# Interface substitutions in a nanobody against a bacterial DUF5615 protein

The nanobody covered a largely helical surface of a bacterial DUF5615 domain-containing protein, together with an adjoining loop and strand. Leucines and a valine lay there among glutamates and small hydroxyl-bearing residues.

Target sequence: MRFLADMGISPYTVRFLREQGYDAVHLRELKGQLLTDASILELARTERRILLTHDLDFGELMAASGARLPTVIVFRLRNMRPENVNRYLMGIIDRFGDQLRAGAMVSVTEAQVRIRSLPLSS

Starting nanobody: QVQLVESGGGLVQPGGSLRLSCAASGFTISDYIMTWVRQAPGKGPEWIAVIFKDYSVLRTDSTKGRFTISRDNAKNTLYLQMTSLKPEDTALYYCAKSSIYDDDYEYRGPGTQVTVSS

Co-folded model of the target and the binder:
């Protein structure tokens, strides 16, 4: 399972995933700070990476495109410190690994984890 | 049938410049992420520059901004402009369709050799 974290996710979360044995890359490492959301999605899909983000706009882009990949996990936690993000992320990986591999849109708050199979527009 | 053919390599002195070309057929390069990759003897492949559909680019830090990726959609051709060449730039250079980190590039050309030596 492979990950791409955008600028809304701490580099410490990428380091944590690497320590857990996952192939994870932060967008900053690619100097991709100026990439559009569409290019970030294209990169994640092409590289077969799960996109980790804080940006709600990716949900709208996935719905509009009708794409089946990439899986996107949107963190909307009140506490976005890496330690808290990492805890929720590991819970999602452990419980929903097959859905994440198949293509899903995941929204995360302290109140709930919502997971929907891609594509969203059907 | 997808095909990529690189050209423009050769022997060049340190400080010199080269422009590499990658002619594509069987697909439209503007519909995909396109990547220049190099492989030095005894080393694994190293991505150098990436161009996205919207002309956004990524560049690897190892080239210190000396290499510029571009494409000509009318010619279906990808370019790498190399300047201030150094001996450590000696490698086989090839283009790849739709991949940056995948060691198994699904579609790539055979490459063009660049040798930087006095």
């Amino acid at each position: 399972m492979r990950f791409l974290a955008d600028m809304g996710i701490s580099p410490y979360t990428v380091r944590f995933l690497r320590e857990q044995g996952y192939d994870a890359v932060h967008l900053r490492e690619l100097k991709g700070q100026l990439l559009t959301d569409a290019s970030i999605l294209e990169l994640a899909r092409t590289e077969r990476r799960i996109l980790l983000t804080h940006d709600l706009d990716f949900g709208e882009l996935m719905a509009a495109s009708g794409a089946r990949l990439p899986t996107v996990i949107v963190f909307r936690l009140r506490n976005m410190r890496p330690e808290n993000v990492n805890r929720y992320l590991m819970g999602i990986i452990d419980r929903f690994g097959d859905q994440l591999r198949a293509g899903a849109m995941v929204s995360v708050t302290e109140a709930q984890v919502r997971i929907r199979s891609l594509p969203l527009s059907s | 049938q997808v095909q990529l053919v690189e050209s423009g390599g050769g022997l060049v002195q340190p400080g010199g410049s080269l422009r590499l070309s990658c002619a594509a057929s069987g697909f439209t390069i503007s519909d995909y992420i396109m990547t220049w990759v190099r492989q030095a003897p005894g080393k694994g492949p190293e991505w150098i520059a990436v161009i996205f559909k919207d002309y956004s680019v990524l560049r690897t830090d190892s080239t210190k901004g000396r290499f510029t990726i571009s494409r000509d959609n009318a010619k279906n051709t990808l370019y790498l402009q190399m300047t201030s060449l150094k001996p450590e730039d000696t490698a086989l250079y090839y283009c790849a369709k739709s991949s940056i980190y995948d060691d198994d590039y699904e579609y790539r050309g055979p490459g063009t050799q660049v040798t930087v030596s006095s």

All structures and outcomes were computed predictions, not measurements. Numbering is sequential along each chain and follows no antibody scheme. Residues belong to the binder unless assigned to the target.

Initially, CDR1 Ile33 rested against target Glu42 and Thr46. In CDR2, Phe52 covered target Leu35, Ser39 and Leu43, while Leu58 met target Leu30 and Leu35. CDR3 formed backbone hydrogen bonds with target Glu47.

## 1. F52V and Y101Q

With F52V and Y101Q in place, the binder was predicted to fall far short of the starting design. No reliable complex emerged. Both substitutions removed aromatic rings from hydrophobic surface, Phe52 from target Leu35 and Leu43, and CDR3 Tyr101 from target Val25 and Leu30. Either loss could have been responsible.

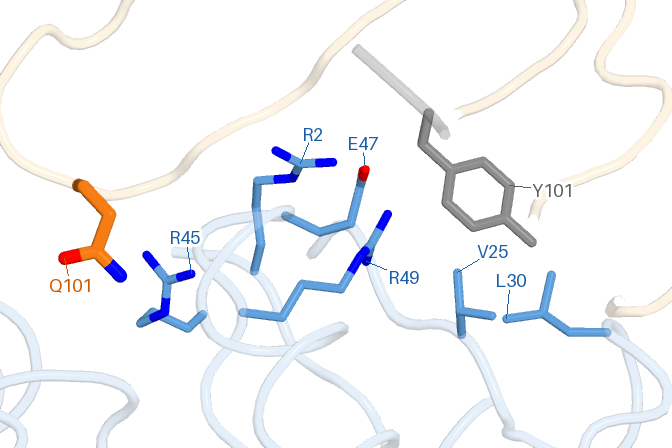
Y101Q overlaid on the earlier pose, with the old side chain gray, the new one orange and target residues, including Val25, Leu30 and Glu47, blue. Only one of the repeated predictions is pictured each time, with dashes for its possible hydrogen bonds; some don't hold up in repeat predictions, and the text doesn't count them.

## 2. S98Y

In predicted binding, the S98Y variant was severely impaired. Ser98 in CDR3 had only grazed target Thr46, and with tyrosine the binder could not be placed with confidence. The site may have lacked room for a ring.

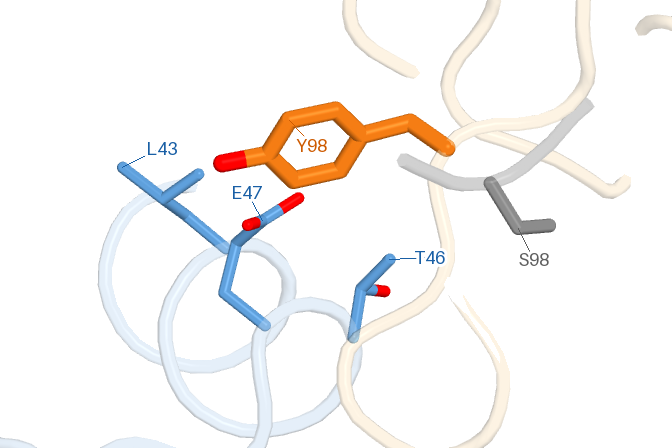
S98Y overlaid on the earlier pose, near target Leu43, Thr46 and Glu47.

## 3. S56Q and S99A

S56Q with S99A amounted to a predicted gain, and the variant became the working design. Ser56 in CDR2 had scarcely reached target Leu35 and Ser39. The longer glutamine packed against target Leu35 and Thr36 and hydrogen-bonded to Thr36, Ser39 and the backbone of Leu34 and Thr36. CDR3 position 99 stayed in marginal contact, so Gln56 was the likelier contributor, although the pair was not separated.

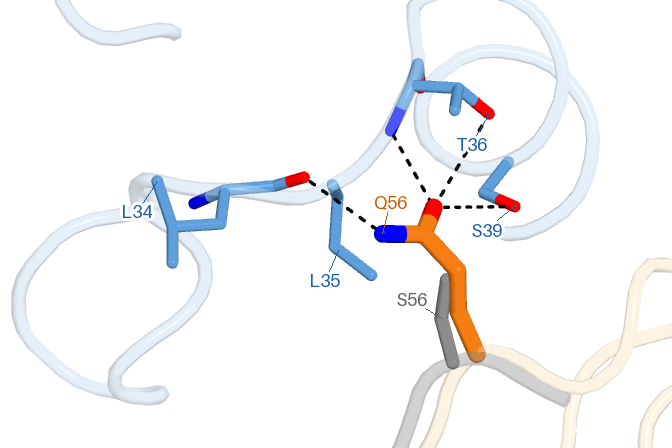
S56Q beside target Leu34, Leu35, Thr36 and Ser39.

## 4. D54S and Y101R

Against the target, the D54S and Y101R variant was predicted to perform worse than the working design. In CDR2, Ser54 kept the aspartate's hydrogen bond to target Ser39 but lost that to Thr36. Arg101 gave up the tyrosine's packing on target Val25 and Leu30 and its backbone bond to Glu47, forming no salt bridge in return.

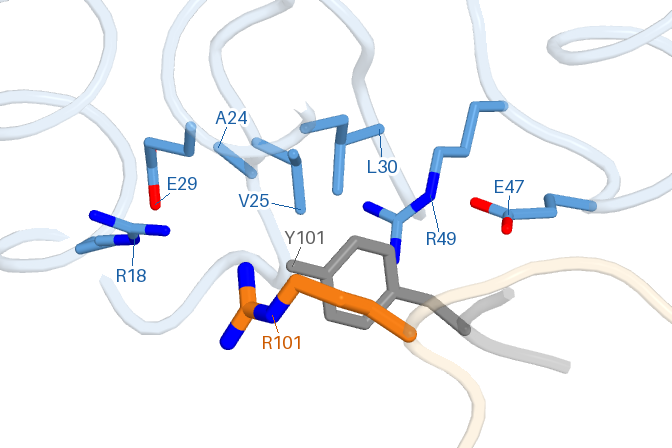
Y101R with target Val25, Leu30, Glu47 and Arg49.

## 5. Q56N and I100P

The Q56N and I100P variant was set against the working design, and its computed binding was far inferior. No dependable pose was found. Asparagine shortened the reach toward the target loop, while proline removed the backbone NH of CDR3 Ile100, which may have supplied the bond to target Glu47.

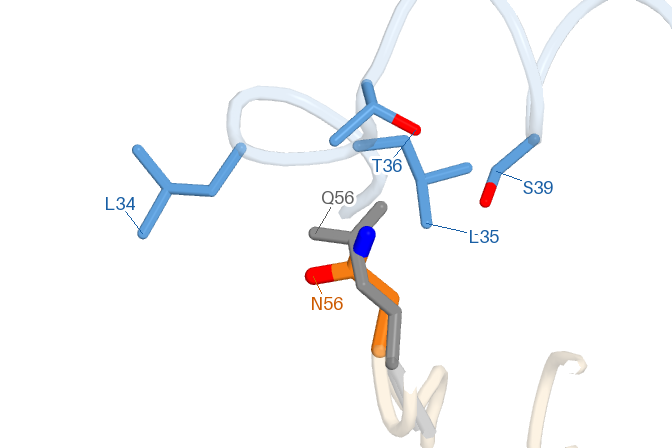
Q56N near target Leu34, Leu35, Thr36 and Ser39.

## 6. I100P

Grafting I100P alone onto the working design loosened its predicted grip. Pro100 packed against target Leu30 but lacked the backbone hydrogen bond to target Glu47, apparently a poor exchange in this version of the loop.

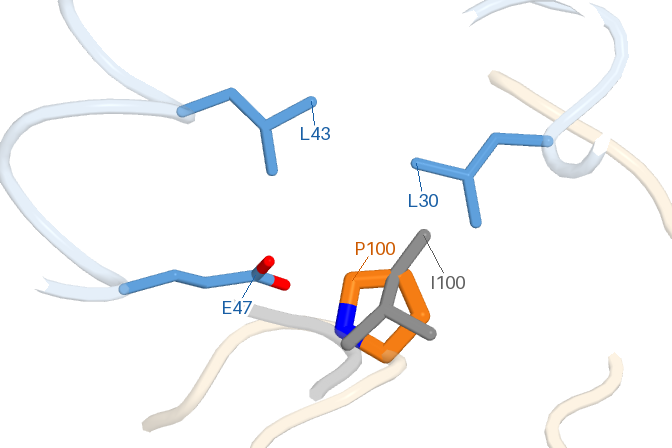
I100P with target Leu30, Leu43 and Glu47.

## 7. K53Y and I100L

With K53Y and I100L in place, the modelled binder underperformed the working design by a wide margin. CDR2 Lys53 had lain against target Glu42, and Ile100 had bonded to target Glu47. Losing a positive charge beside a glutamate may have hurt, but the pose was too uncertain to tell.

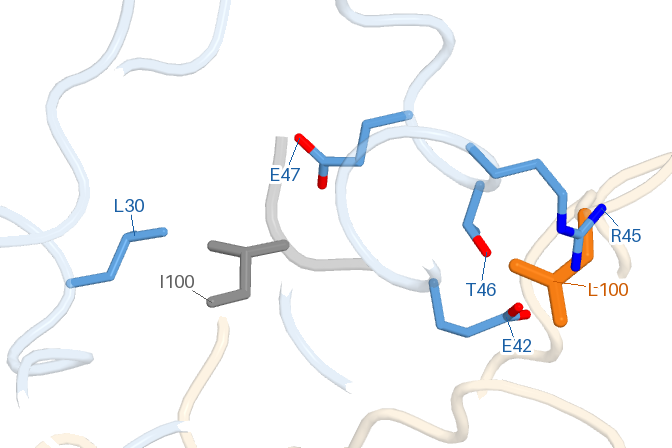
I100L overlaid on the earlier pose, near target Leu30, Thr46 and Glu47.

## 8. I33L, Y101L and D102Q

In computed binding, the I33L, Y101L and D102Q variant was improved, and all three were carried forward. Leu33 lost packing on target Leu43 but gained a backbone hydrogen bond with target Glu42, which also made new contacts with Phe52 and Lys53. Leu101 preserved the tyrosine's contacts with target Val25, Leu30 and Glu47, suggesting that a ring was unnecessary. CDR3 position 102 remained peripheral. No single substitution could be credited.

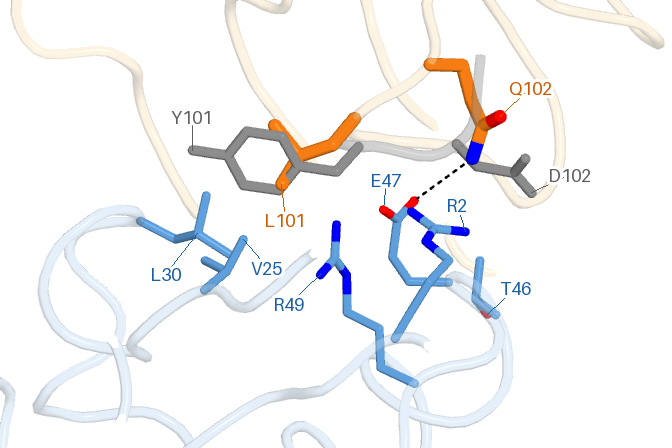
Y101L and D102Q with target Arg2, Val25, Leu30 and Glu47.

## 9. Y32N, L101Y and Q102N

Taken together, Y32N, L101Y and Q102N were a predicted loss for binding. The restored tyrosine touched target Val25 and Glu47 but lacked the leucine's backbone bond and its packing on target Leu30. The asparagines at CDR1 position 32 and at 102 lost already faint contacts.

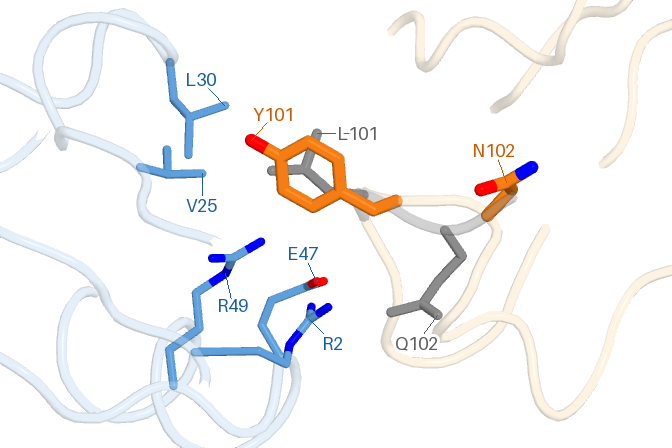
L101Y and Q102N with target Val25, Leu30 and Glu47.

## 10. D54G and L101M

The D54G and L101M variant was predicted to perform far worse than the working design, and had no trustworthy pose. Glycine removed the side chain that had bonded to target Thr36 and Ser39. Methionine, although hydrophobic, may have fitted target Val25 and Leu30 less well than branched leucine.

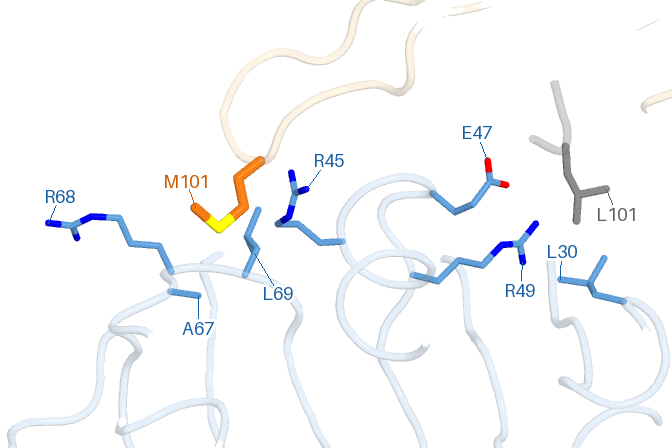
L101M overlaid on the earlier pose, near target Leu30, Glu47 and Arg49.

## 11. Y32H

Set against the working design, the Y32H variant showed inferior predicted binding. Both rings merely brushed target Glu42. Leu33 exchanged target Thr46 for Leu43, and Ala99 gained packing, but these shifts did not clearly explain the decline.

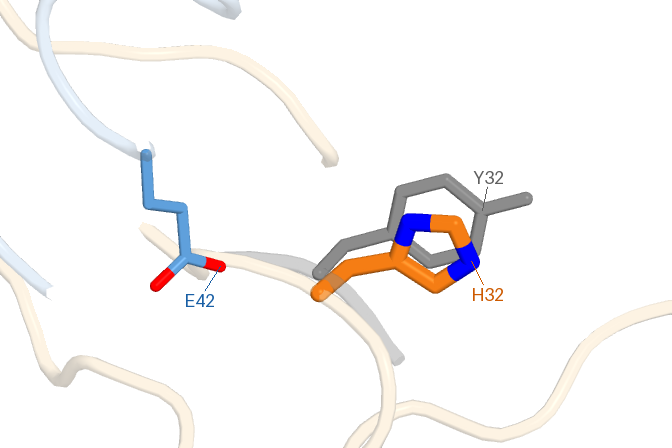
Y32H beside target Glu42.

## 12. S98G and I100P

Adding S98G and I100P improved the predicted grip, giving a new working design. Gly98, like serine, skimmed target Thr46. Pro100 gave up the isoleucine's packing on target Leu43 and backbone bond to Glu47, while Ala99 settled against target Thr46 and Glu47. Flexible glycine may have let CDR3 accommodate the previously unfavorable proline, though positions 33, 101 and 102 had also changed since variant 6.

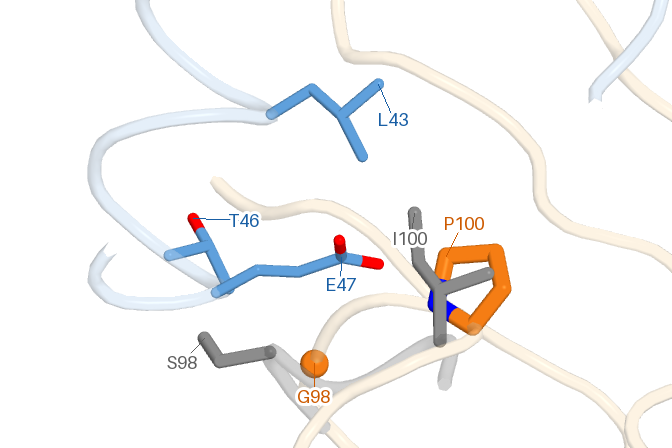
S98G and I100P with target Leu43, Thr46 and Glu47.

## 13. Y32N and P100A

With Y32N and P100A in place, the binder was expected to trail the working design badly. Neither position had much target contact before or after. Elsewhere, target Arg2 lost its backbone bond with Leu101 and its salt bridge with Asp103, suggesting that proline had helped by shaping CDR3. An effect of Asn32 could not be excluded.

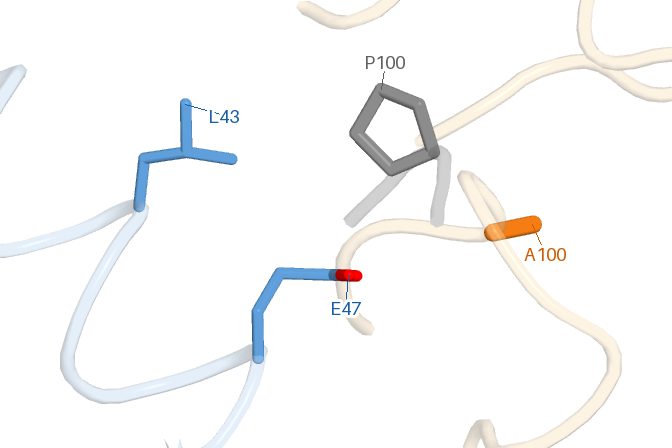
P100A near target Leu43 and Glu47.

## 14. Q56N

The Q56N variant was impaired in modelled binding. Asn56 still lay against target Leu35 but lost the hydrogen bonds to target Ser39 and the backbone of Leu34 and Thr36. Because both side chains end in an amide, the difference pointed to the reach of glutamine's extra methylene.

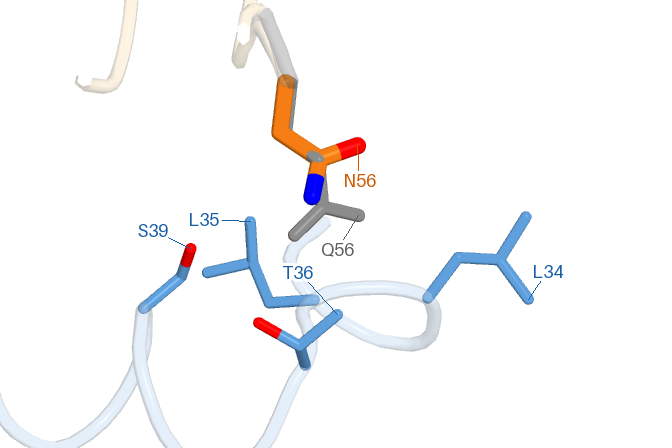
Q56N beside target Leu34, Leu35, Thr36 and Ser39.

## 15. Q56F, G98E and L101Q

Q56F, G98E and L101Q together represented a large predicted loss and left the pose unresolved. Phenylalanine could not reproduce the glutamine's hydrogen bonds to the target loop, Glu98 added bulk and charge near target Thr46, and Gln101 was polar where leucine had covered target Val25 and Leu30. Any of these could have contributed.

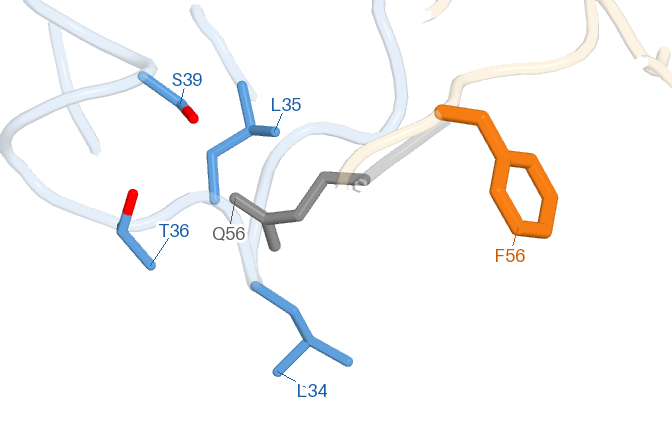
Q56F overlaid on the earlier pose, near target Leu34, Leu35, Thr36 and Ser39.

## 16. L58T and L101H

Against the target, the L58T and L101H variant performed far worse in prediction than the working design. The binder adopted a different pose, in which Thr58 had left target Leu30 and Leu35 and His101 retained only target Val25. Replacing both leucines with more polar residues probably undermined the hydrophobic patch around target Leu30.

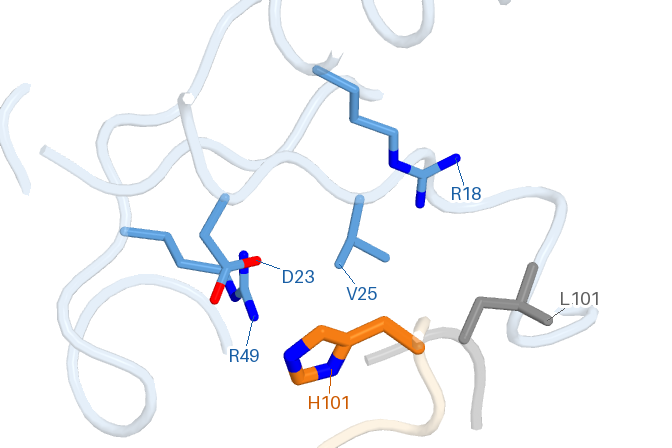
L101H near target Asp23, Val25 and Arg49, with the old binder overlaid on the new pose.

## 17. D54K and Q56N

Compared with the working design, the D54K and Q56N variant had far inferior computed binding and no credible placement. Both original residues had hydrogen-bonded to target Thr36 and Ser39. The decline exceeded that of Q56N alone, implying an added cost from the long, positive lysine.

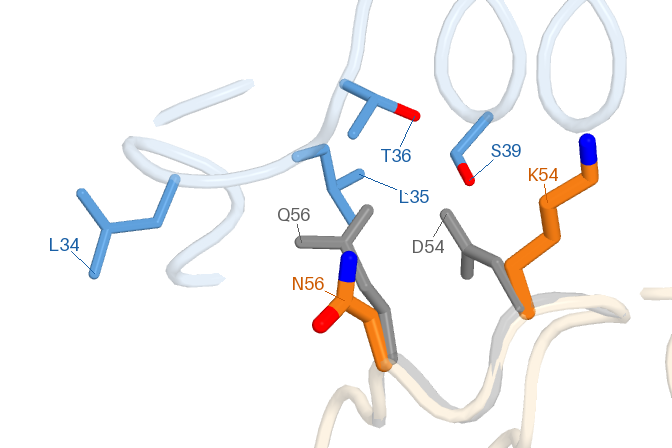
D54K and Q56N overlaid on the earlier pose, near target Leu35, Thr36 and Ser39.

## 18. D54G, L58I and Q102D

Introducing D54G, L58I and Q102D greatly loosened the predicted grip, and no reliable contacts could be assigned. Previously, Asp54 had bonded to target Thr36 and Ser39, Leu58 had covered target Leu30 and Leu35, and Gln102 had met target Thr46. D54G was shared with variant 10, making it a plausible but unproven cause.

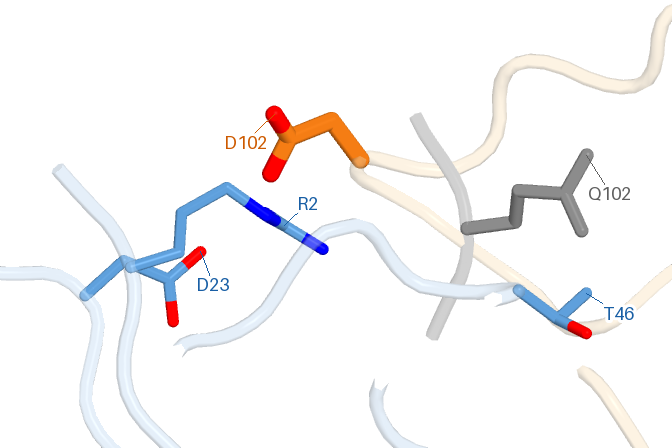
Q102D overlaid on the earlier pose, near target Arg2, Asp23 and Thr46.

## 19. Q102T

With Q102T in place, the binder was predicted to outbind the working design, and the substitution was kept. Whereas glutamine had rested on target Thr46, threonine packed against target Arg2, hydrogen-bonded to Glu47 and Arg49, and added a backbone bond with Glu47. Its hydroxyl, both donor and acceptor, probably suited this patch of mixed charge. Leu33, Phe52 and Lys53 also gained contacts with target Glu42, although framework Trp47 lost its packing on target Leu30.

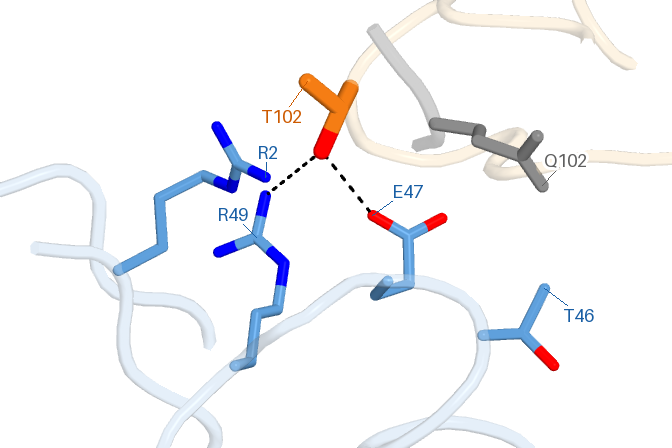
Q102T with target Arg2, Thr46, Glu47 and Arg49.

## Final design and target preferences

Variant 19 was the best overall, with predicted binding far better than the start and a confidently modelled interface. It carried I33L, S56Q, S98G, S99A, I100P, Y101L and D102T.

Final sequence: QVQLVESGGGLVQPGGSLRLSCAASGFTISDYLMTWVRQAPGKGPEWIAVIFKDYQVLRTDSTKGRFTISRDNAKNTLYLQMTSLKPEDTALYYCAKGAPLTDDYEYRGPGTQVTVSS

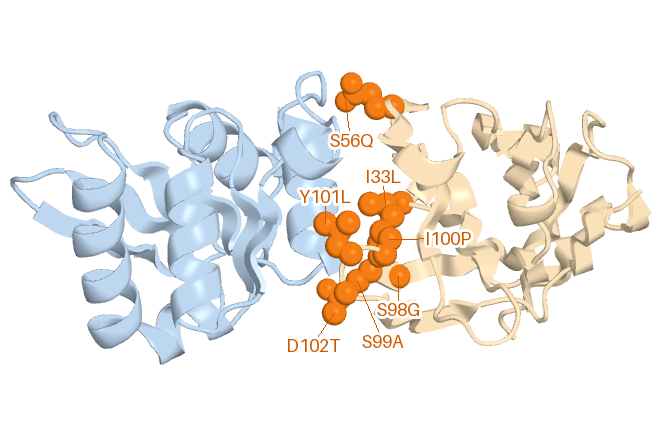
The final complex, with the target pale blue, the binder pale orange and side chains that differ from the start as orange spheres.

The predictions favored hydrophobic cover for target Val25, Leu30, Leu35 and Leu43, supplied by binder Leu33, Phe52, Leu58 and Leu101. Around it, they favored polar side chains of suitable length: Asp54 and Gln56 for target Thr36, Ser39 and the loop backbone, Lys53 beside target Glu42, and Thr102 for target Glu47 and Arg49. In CDR3, they preferred the compact Gly98, Ala99 and Pro100 in combination.

Single substitutions argued against tyrosine at 98, histidine at 32, a shorter amide at 56, and proline at 100 without the accompanying changes. Evidence from combined substitutions, and thus less certain, argued against shrinking Phe52, replacing Lys53 or Asp54, or putting strongly polar or charged side chains in place of Leu58 and Leu101.